One aspartate stands out in this binding site: it is the only charged residue in a patch built mostly from greasy and very small side chains. The patch belongs to a NifU-like domain protein from Pseudonocardiaceae, a family of domains known for helping to assemble iron-sulfur clusters. The binder is an antibody Fv, with a heavy and a light chain, each numbered sequentially from its first residue.

Target sequence: MTIDHTALEGLRAGLEADDYSMEVTEAGDRLEIRISAGPDACADCLVPKDMMRSVLHSALGVPEEQIDINYPDETLEPGGR

Starting design: VH: EVQLLESGGGLVQPGGSLRLSCAASGFLLLAYPMSWVRQAPGKGLEWVSTIDIIEGRTYDAESVKGRFTISRDNSKNTLYLQMNSLRAEDTAVYYCAKARHALGMPLDPDGFDPWGQGTLVTVSS VL: QSALTQPRSVSGSPGQSVTISCTGTRSDVGSLDYLSWYQQHPGKAPKVIIYDVSKRPSGVPDRFSGSKSGNTASLTISGLQAEDEADYYCSAYANNEWLFGGGTKVTVL

The aspartate is the target's Asp18. Around it lie helix residues such as Leu11, Leu15, Met52 and Val55, and a loop carrying Cys45 and Val47. In the starting model, heavy His101 hydrogen-bonds to Asp18, heavy Leu28, Ile53, Ile54 and Leu103 cover the greasy helices, and heavy Met105 and Pro106 lie along the loop. The light chain makes no steady contact.

All structures here are computed, and each claim about binding comes from a model that predicts structures, not from an experiment. Each design edits the template, meaning the best design so far, and replaces it only if predicted to bind better.

### Design 1

Problem: Two edits are made together: heavy Ile53 to Pro and light Glu97 to Lys. Heavy Ile53, in CDR-H2, packs against the target's Met51 and Val55. Light Glu97, in CDR-L3, has no steady target contact. What happens to binding?

Solution: The pair is predicted to weaken binding, so the template stays. The model gives no trustworthy placement for either new residue, so there are no new contacts to read. Proline is smaller than isoleucine and more rigid, which may suit this greasy spot less well, but the two edits are not separated.

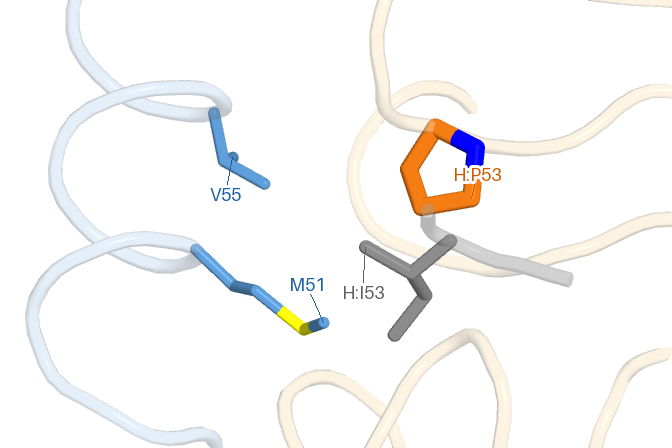
Heavy Ile53 to Pro near the target's Met51 and Val55, with the old side chain gray, the new one orange and the target's residues blue. Throughout, dashed lines are the polar contacts of just the one model drawn; only those that persist from model to model count as bonds in the text.

### Design 2

Problem: Heavy Leu103 to Met. This CDR-H3 leucine packs on the target's Leu15, Met52 and Val55, and its backbone hydrogen-bonds with the backbone of Val47. Can a longer, flexible side chain do the same job?

Solution: Binding is predicted to stay about the same, and the template is kept. Met103 holds all of those contacts and also reaches the target's Leu11. Both side chains are nonpolar and of similar bulk, which probably explains why the swap matters so little.

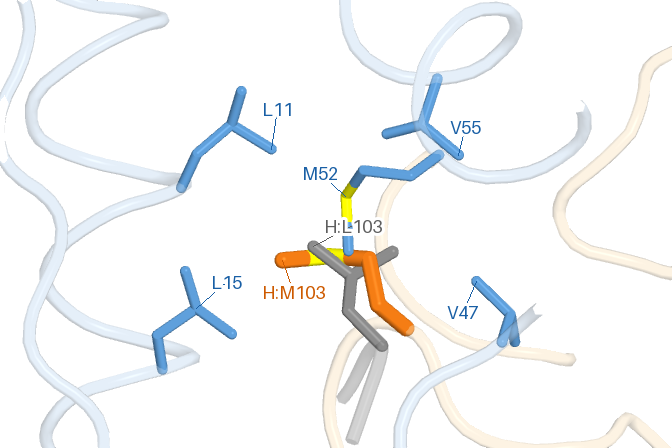
Heavy Leu103 to Met, with the target's Leu11, Leu15, Val47, Met52 and Val55.

### Design 3

Problem: Heavy His101 to Val. The histidine, in CDR-H3, packs on the target's Asp18 and hydrogen-bonds to it. How does valine fare beside the site's only acid?

Solution: This edit is predicted to weaken binding, and the template is unchanged. The valine has no reliably modelled position. A likely reason is that its side chain cannot hydrogen-bond, leaving Asp18 without its polar partner.

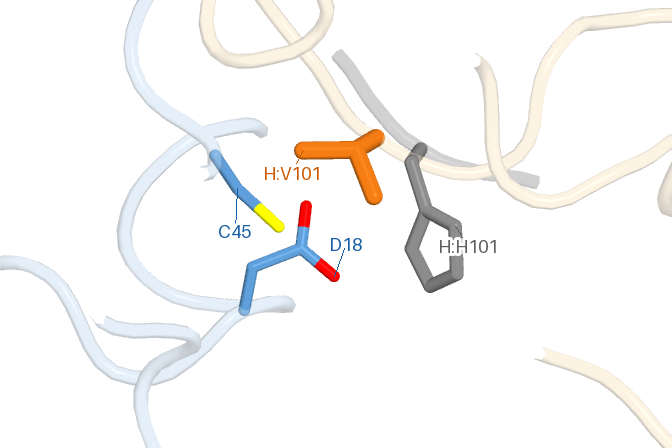
Heavy His101 to Val, with the target's Asp18 and Cys45.

### Design 4

Problem: Four edits come together: heavy Ile54 to Leu, heavy Ala99 to Pro, heavy Asp108 to Ser and light Asp28 to Gln. Only heavy Ile54 touches the target steadily, packing on Met51. Does the set shift binding?

Solution: No real change in binding is predicted, so the template carries on. Leu54 still packs on the target's Met51, the other three new residues remain out of contact, and the unedited heavy Met105 now also packs on Val47. Leucine and isoleucine are equally greasy and the same size, which may be why Met51 accepts either.

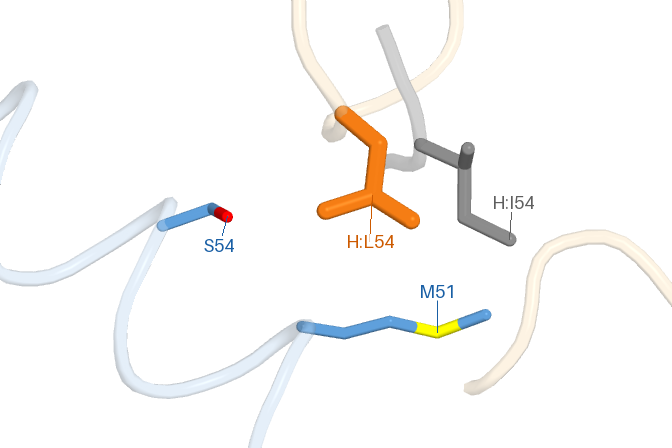
Heavy Ile54 to Leu, with the target's Met51 and Ser54.

### Design 5

Problem: Heavy Leu28, Tyr32 and Leu103 all become Gly, and heavy Pro106 becomes Ser. Leu28 packs on the target's Ala7, Gly10 and Leu11; Tyr32 lightly meets Gly14; Leu103 covers Leu15, Met52 and Val55 and pairs by backbone with Val47; Pro106 packs on Val47. What is left to hold the target?

Solution: Too little, it seems: the design is predicted to weaken binding, and the template stays. No dependable pose emerges for the four new residues. The set strips away much nonpolar surface at once, a plausible cause, though the share of each edit is unknown.

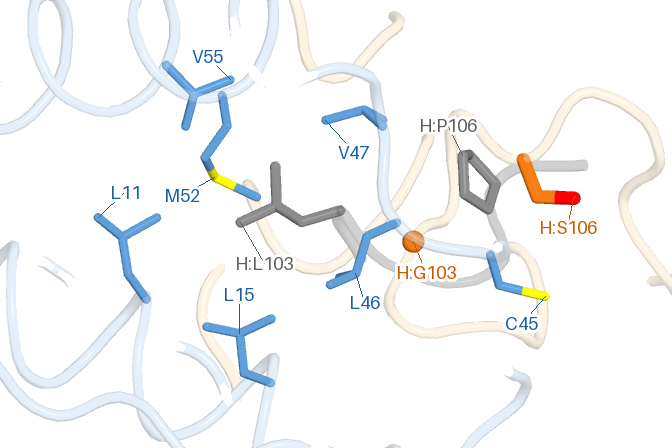
Heavy Leu103 to Gly and Pro106 to Ser, with the target's Leu11, Leu15, Cys45, Leu46, Val47, Met52 and Val55.

### Design 6

Problem: Heavy Tyr32 to Leu. The tyrosine, in CDR-H1, makes only a slight contact with the target's Gly14. Is a greasy, non-aromatic residue an adequate stand-in?

Solution: The model predicts weaker binding, and the template is retained. Leu32 cannot be placed with confidence. The edit removes both an aromatic ring and a hydroxyl, and one of these may matter here, but so slight a contact does not explain the loss by itself.

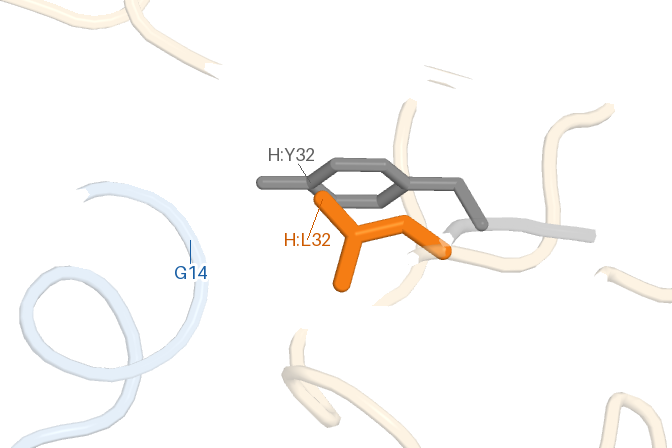
Heavy Tyr32 to Leu, with the target's Gly14.

### Design 7

Problem: Heavy Leu103 to Tyr. The template's leucine sits against the target's Leu15, Met52 and Val55, with its backbone bonded to that of Val47. Does a large ring with a hydroxyl suit this place?

Solution: Binding is predicted to weaken, so Leu103 remains in the template. The position of the tyrosine is left uncertain. Its polar hydroxyl may be poorly matched to such greasy surroundings.

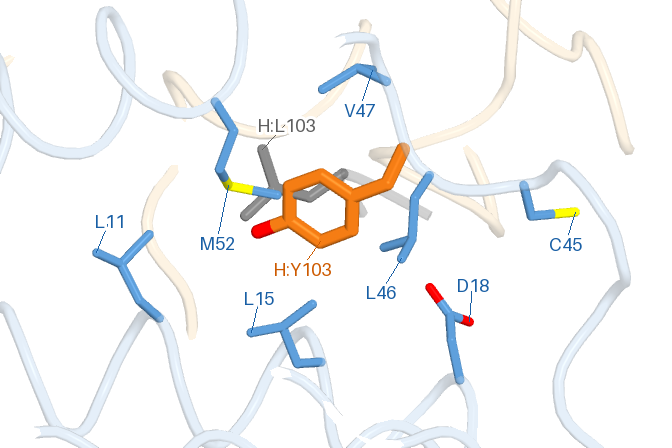
Heavy Leu103 to Tyr, with the target's Leu11, Leu15, Asp18, Cys45, Leu46, Val47 and Met52.

### Design 8

Problem: Heavy Leu30 to Tyr. This CDR-H1 leucine lightly touches the target's Val55 and Ala59. Would a bigger aromatic side chain gain more from that edge?

Solution: It is predicted to weaken binding instead, and the template does not change. No firm pose is available for Tyr30. The added bulk and polarity may fit badly beside small, nonpolar neighbours.

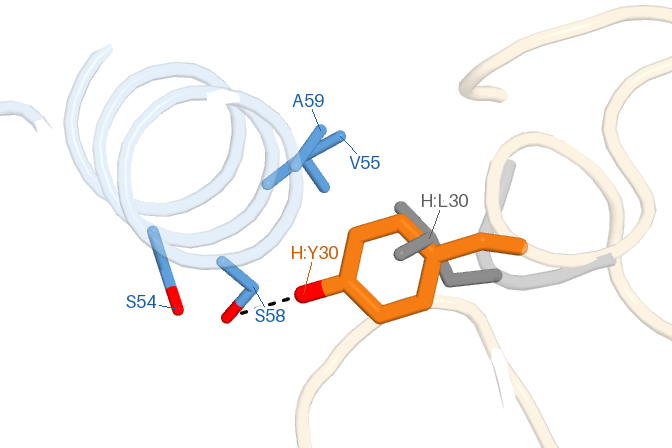
Heavy Leu30 to Tyr, with the target's Ser54, Val55, Ser58 and Ala59.

### Design 9

Problem: Heavy Leu30 to Val and heavy Gly104 to Pro are made together. Leu30 lightly touches the target's Val55 and Ala59, while Gly104, in CDR-H3, brushes Leu15, Tyr20, Cys45 and Leu46. How do the two edits do as a pair?

Solution: The pair is predicted to weaken binding, leaving the template in place. Neither new residue is confidently positioned. Proline is far more rigid than glycine and may disturb the loop, but nothing here separates its effect from that of Val30.

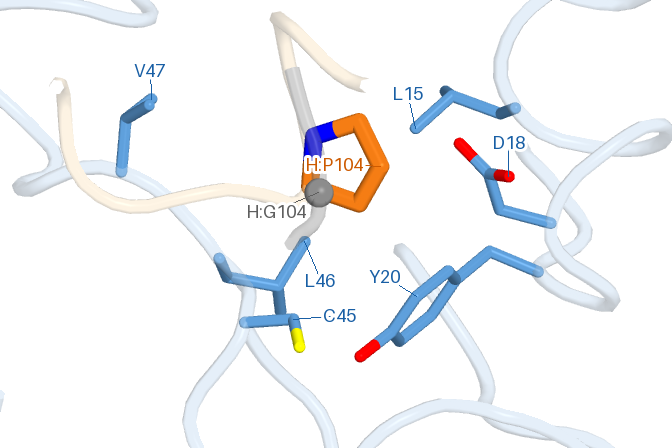
Heavy Gly104 to Pro, with the target's Leu15, Asp18, Tyr20, Cys45, Leu46 and Val47.

### Design 10

Problem: Four heavy-chain edits are combined: Leu28 to Ile, Ala102 to Tyr, Leu103 to Phe and Pro106 to Val. Leu28 packs on the target's Ala7, Gly10 and Leu11. Ala102 packs on Gly14, and its backbone hydrogen-bonds to Asp18. Leu103 packs on Leu15, Met52 and Val55 and pairs by backbone with Val47, which Pro106 also covers. Do these mostly greasy replacements hold on?

Solution: Weaker binding is predicted, and the template stands. The model offers no reliable contacts for the new residues. Tyrosine is much larger than alanine and may crowd the surface near Gly14, yet the blame cannot be assigned to any one edit.

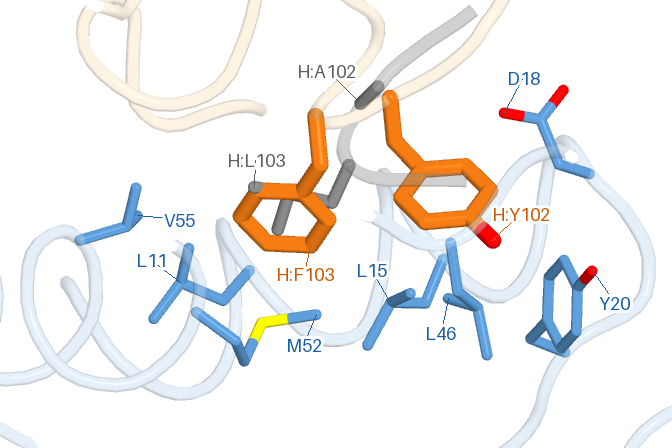
Heavy Leu103 to Phe and Ala102 to Tyr, with the target's Leu11, Leu15, Asp18, Tyr20, Leu46, Met52 and Val55.

### Design 11

Problem: Heavy Pro33 to Tyr, in CDR-H1, is paired with heavy Asp108 to His, in CDR-H3. Neither old residue has a steady target contact. Can such edits matter?

Solution: They are predicted to strengthen binding, and the design becomes the new template, carrying Tyr33 and His108. Neither new residue gains a steady contact, so the contacts do not explain the gain, and the two edits share it.

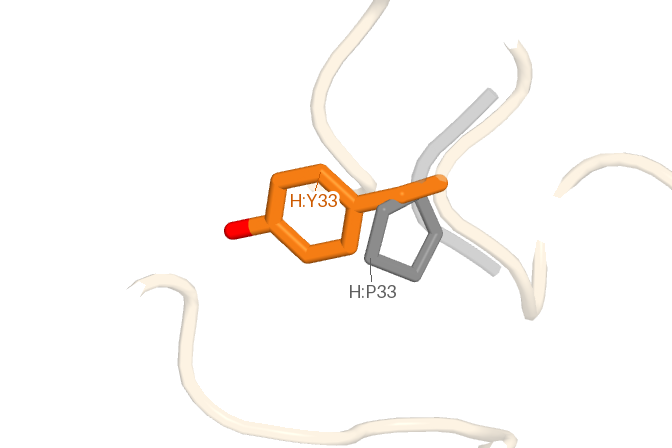
Heavy Pro33 to Tyr, with no target residue close enough to be drawn.

### Design 12

Problem: Heavy Leu103 to Phe, now alone and on the new template. Leu103 still packs on the target's Leu15, Met52 and Val55 and pairs by backbone with Val47. What does an aromatic ring without a hydroxyl do here?

Solution: Predicted binding is about the same, so the template keeps its leucine. Phe103 packs on those three residues and on Leu11, but the backbone hydrogen bond with Val47 is no longer seen. The extra greasy contact may offset that loss.

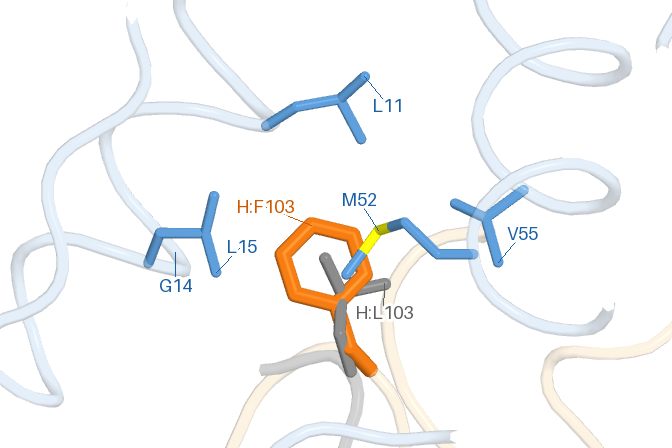
Heavy Leu103 to Phe, with the target's Leu11, Gly14, Leu15, Met52 and Val55.

### Design 13

Problem: Heavy Tyr32 to Ser. The tyrosine again has just a slight contact with the target's Gly14. What if a small polar residue takes its place?

Solution: The edit is predicted to weaken binding by a large margin, and the template keeps Tyr32. Ser32 has no settled pose. Serine retains a hydroxyl but lacks the ring, so the aromatic bulk may be what counts, although the slight contact alone cannot account for so large a drop.

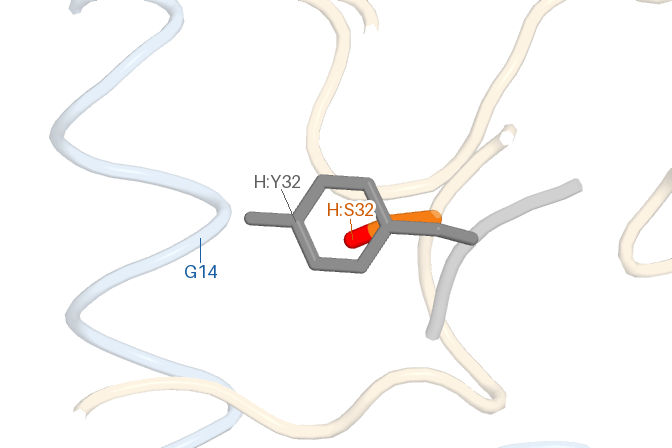
Heavy Tyr32 to Ser, with the target's Gly14.

### Design 14

Problem: Heavy Leu28 to Ala and heavy Ala31 to Leu, both in CDR-H1. Leu28 packs on the target's Ala7, Gly10 and Leu11; Ala31 lightly touches Leu11. Does it matter which position holds the larger side chain?

Solution: Apparently so: the pair is predicted to weaken binding greatly, and the template is kept. Neither residue can be placed reliably. Alanine offers less greasy surface than leucine, which may cost packing at position 28, but the added bulk at 31 could also contribute.

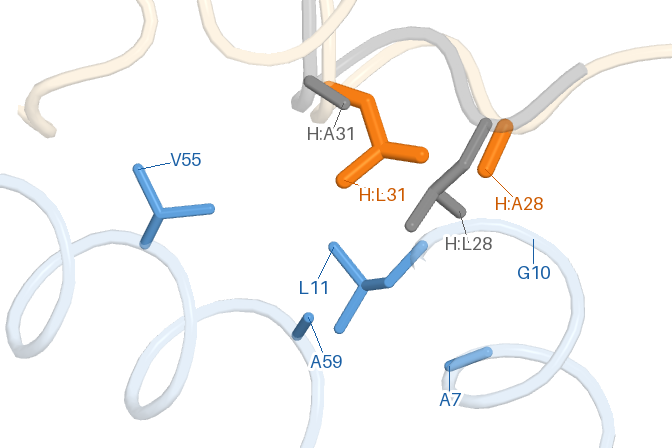
Heavy Leu28 to Ala and Ala31 to Leu, with the target's Ala7, Gly10, Leu11, Val55 and Ala59.

### Design 15

Problem: Heavy Gly104 to Arg. In the current template the glycine only grazes the target's Cys45 and Val47. What can a long, positively charged side chain do at this point?

Solution: It is predicted to strengthen binding, and Arg104 enters the template. The arginine packs on the target's Cys45. Glycine has no side chain to offer, so the added reach is a likely reason.

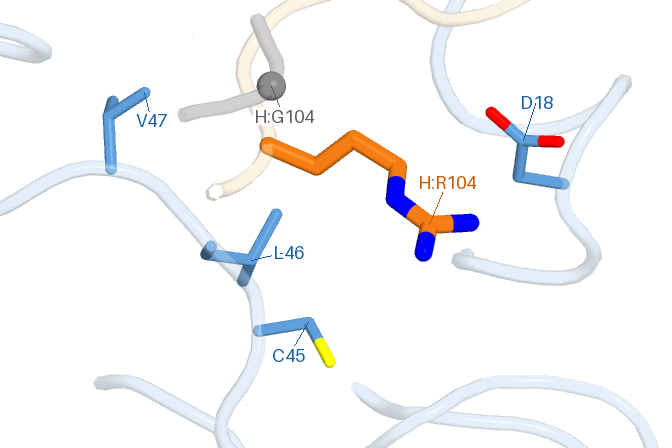
Heavy Gly104 to Arg, with the target's Asp18, Cys45, Leu46 and Val47.

### Design 16

Problem: Heavy Met105 to Pro is joined by light Gly30 to Glu, Pro57 to Ala and Trp98 to Tyr. Met105 packs on the target's Val47 and Pro48 and pairs by backbone with Cys45. The three light residues have no steady contact. Where does this lead?

Solution: Stronger binding is predicted, and all four edits join the template. Pro105 still packs on the target's Val47, but the contact with Pro48 and the bond with Cys45 are gone, and the light residues stay out of contact. The contacts therefore do not explain the gain, and no single edit can claim it.

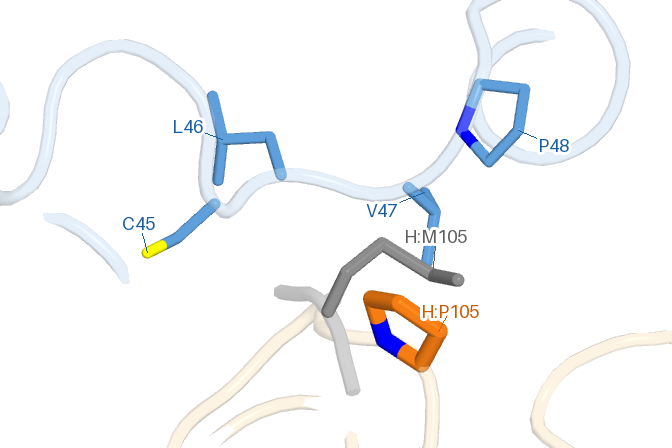
Heavy Met105 to Pro, with the target's Cys45, Leu46, Val47 and Pro48.

### Design 17

Problem: Heavy Pro109 to Ser, near the end of CDR-H3. The proline has no steady target contact. Does a small polar residue change anything?

Solution: Yes, the edit is predicted to strengthen binding, and Ser109 is carried forward. It makes no steady contact either, so the reason is not visible at the interface.

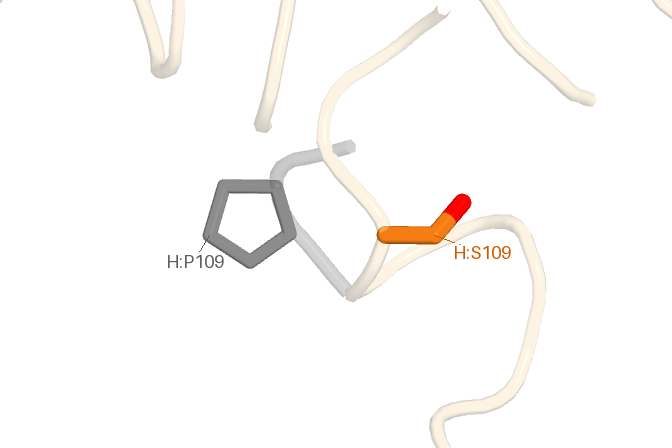
Heavy Pro109 to Ser, with the old binder laid onto the new pose and no target residue close enough to be drawn.

### The best design

The last template is the best overall, and it is predicted to bind far more strongly than the starting design. It carries heavy Tyr33, Arg104, Pro105, His108 and Ser109, and light Glu30, Ala57 and Tyr98.

Final design: VH: EVQLLESGGGLVQPGGSLRLSCAASGFLLLAYYMSWVRQAPGKGLEWVSTIDIIEGRTYDAESVKGRFTISRDNSKNTLYLQMNSLRAEDTAVYYCAKARHALRPPLHSDGFDPWGQGTLVTVSS VL: QSALTQPRSVSGSPGQSVTISCTGTRSDVESLDYLSWYQQHPGKAPKVIIYDVSKRASGVPDRFSGSKSGNTASLTISGLQAEDEADYYCSAYANNEYLFGGGTKVTVL

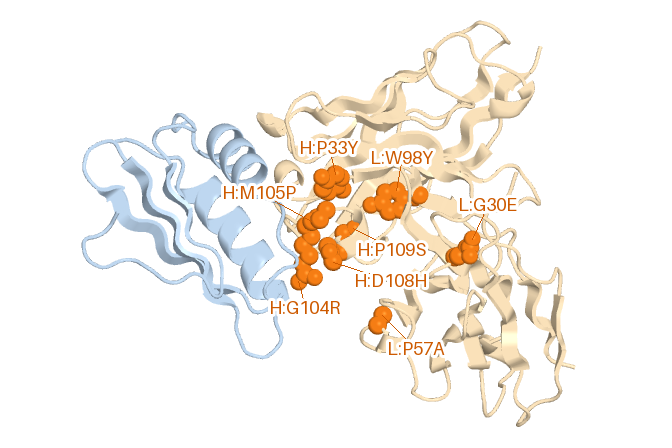
The whole final complex, with the target pale blue, the binder pale orange and the side chains that differ from the start shown as orange spheres.

### What this target wants from a binder

The predictions favor a heavy chain that covers the greasy helices and answers the one acid. In the final model, heavy His101 hydrogen-bonds to the target's Asp18, and Arg104 forms a salt bridge with it while also bonding to Tyr20 and packing on Cys45. Keep a hydrogen-bonding side chain at 101, where valine is predicted to do worse, and a long, positive one at 104.

Position 103 needs a nonpolar side chain of good size: leucine, methionine and phenylalanine are predicted to be about equal, while tyrosine is worse. Position 32 favors tyrosine over leucine or serine, and position 30 favors leucine over tyrosine. Leucine at 28 and isoleucine at 53 pack well, but their replacements were tried only alongside other edits, so their own weight is less certain. At 54, leucine appears to serve as well as isoleucine.

Avoid stripping greasy side chains from this surface. Be wary of proline at 53 or 104, though both were tested only in pairs; at 105 it sits in a design predicted to be stronger. Finally, look beyond direct contacts: serine at 109 is predicted to help without touching the target, for reasons the model does not show.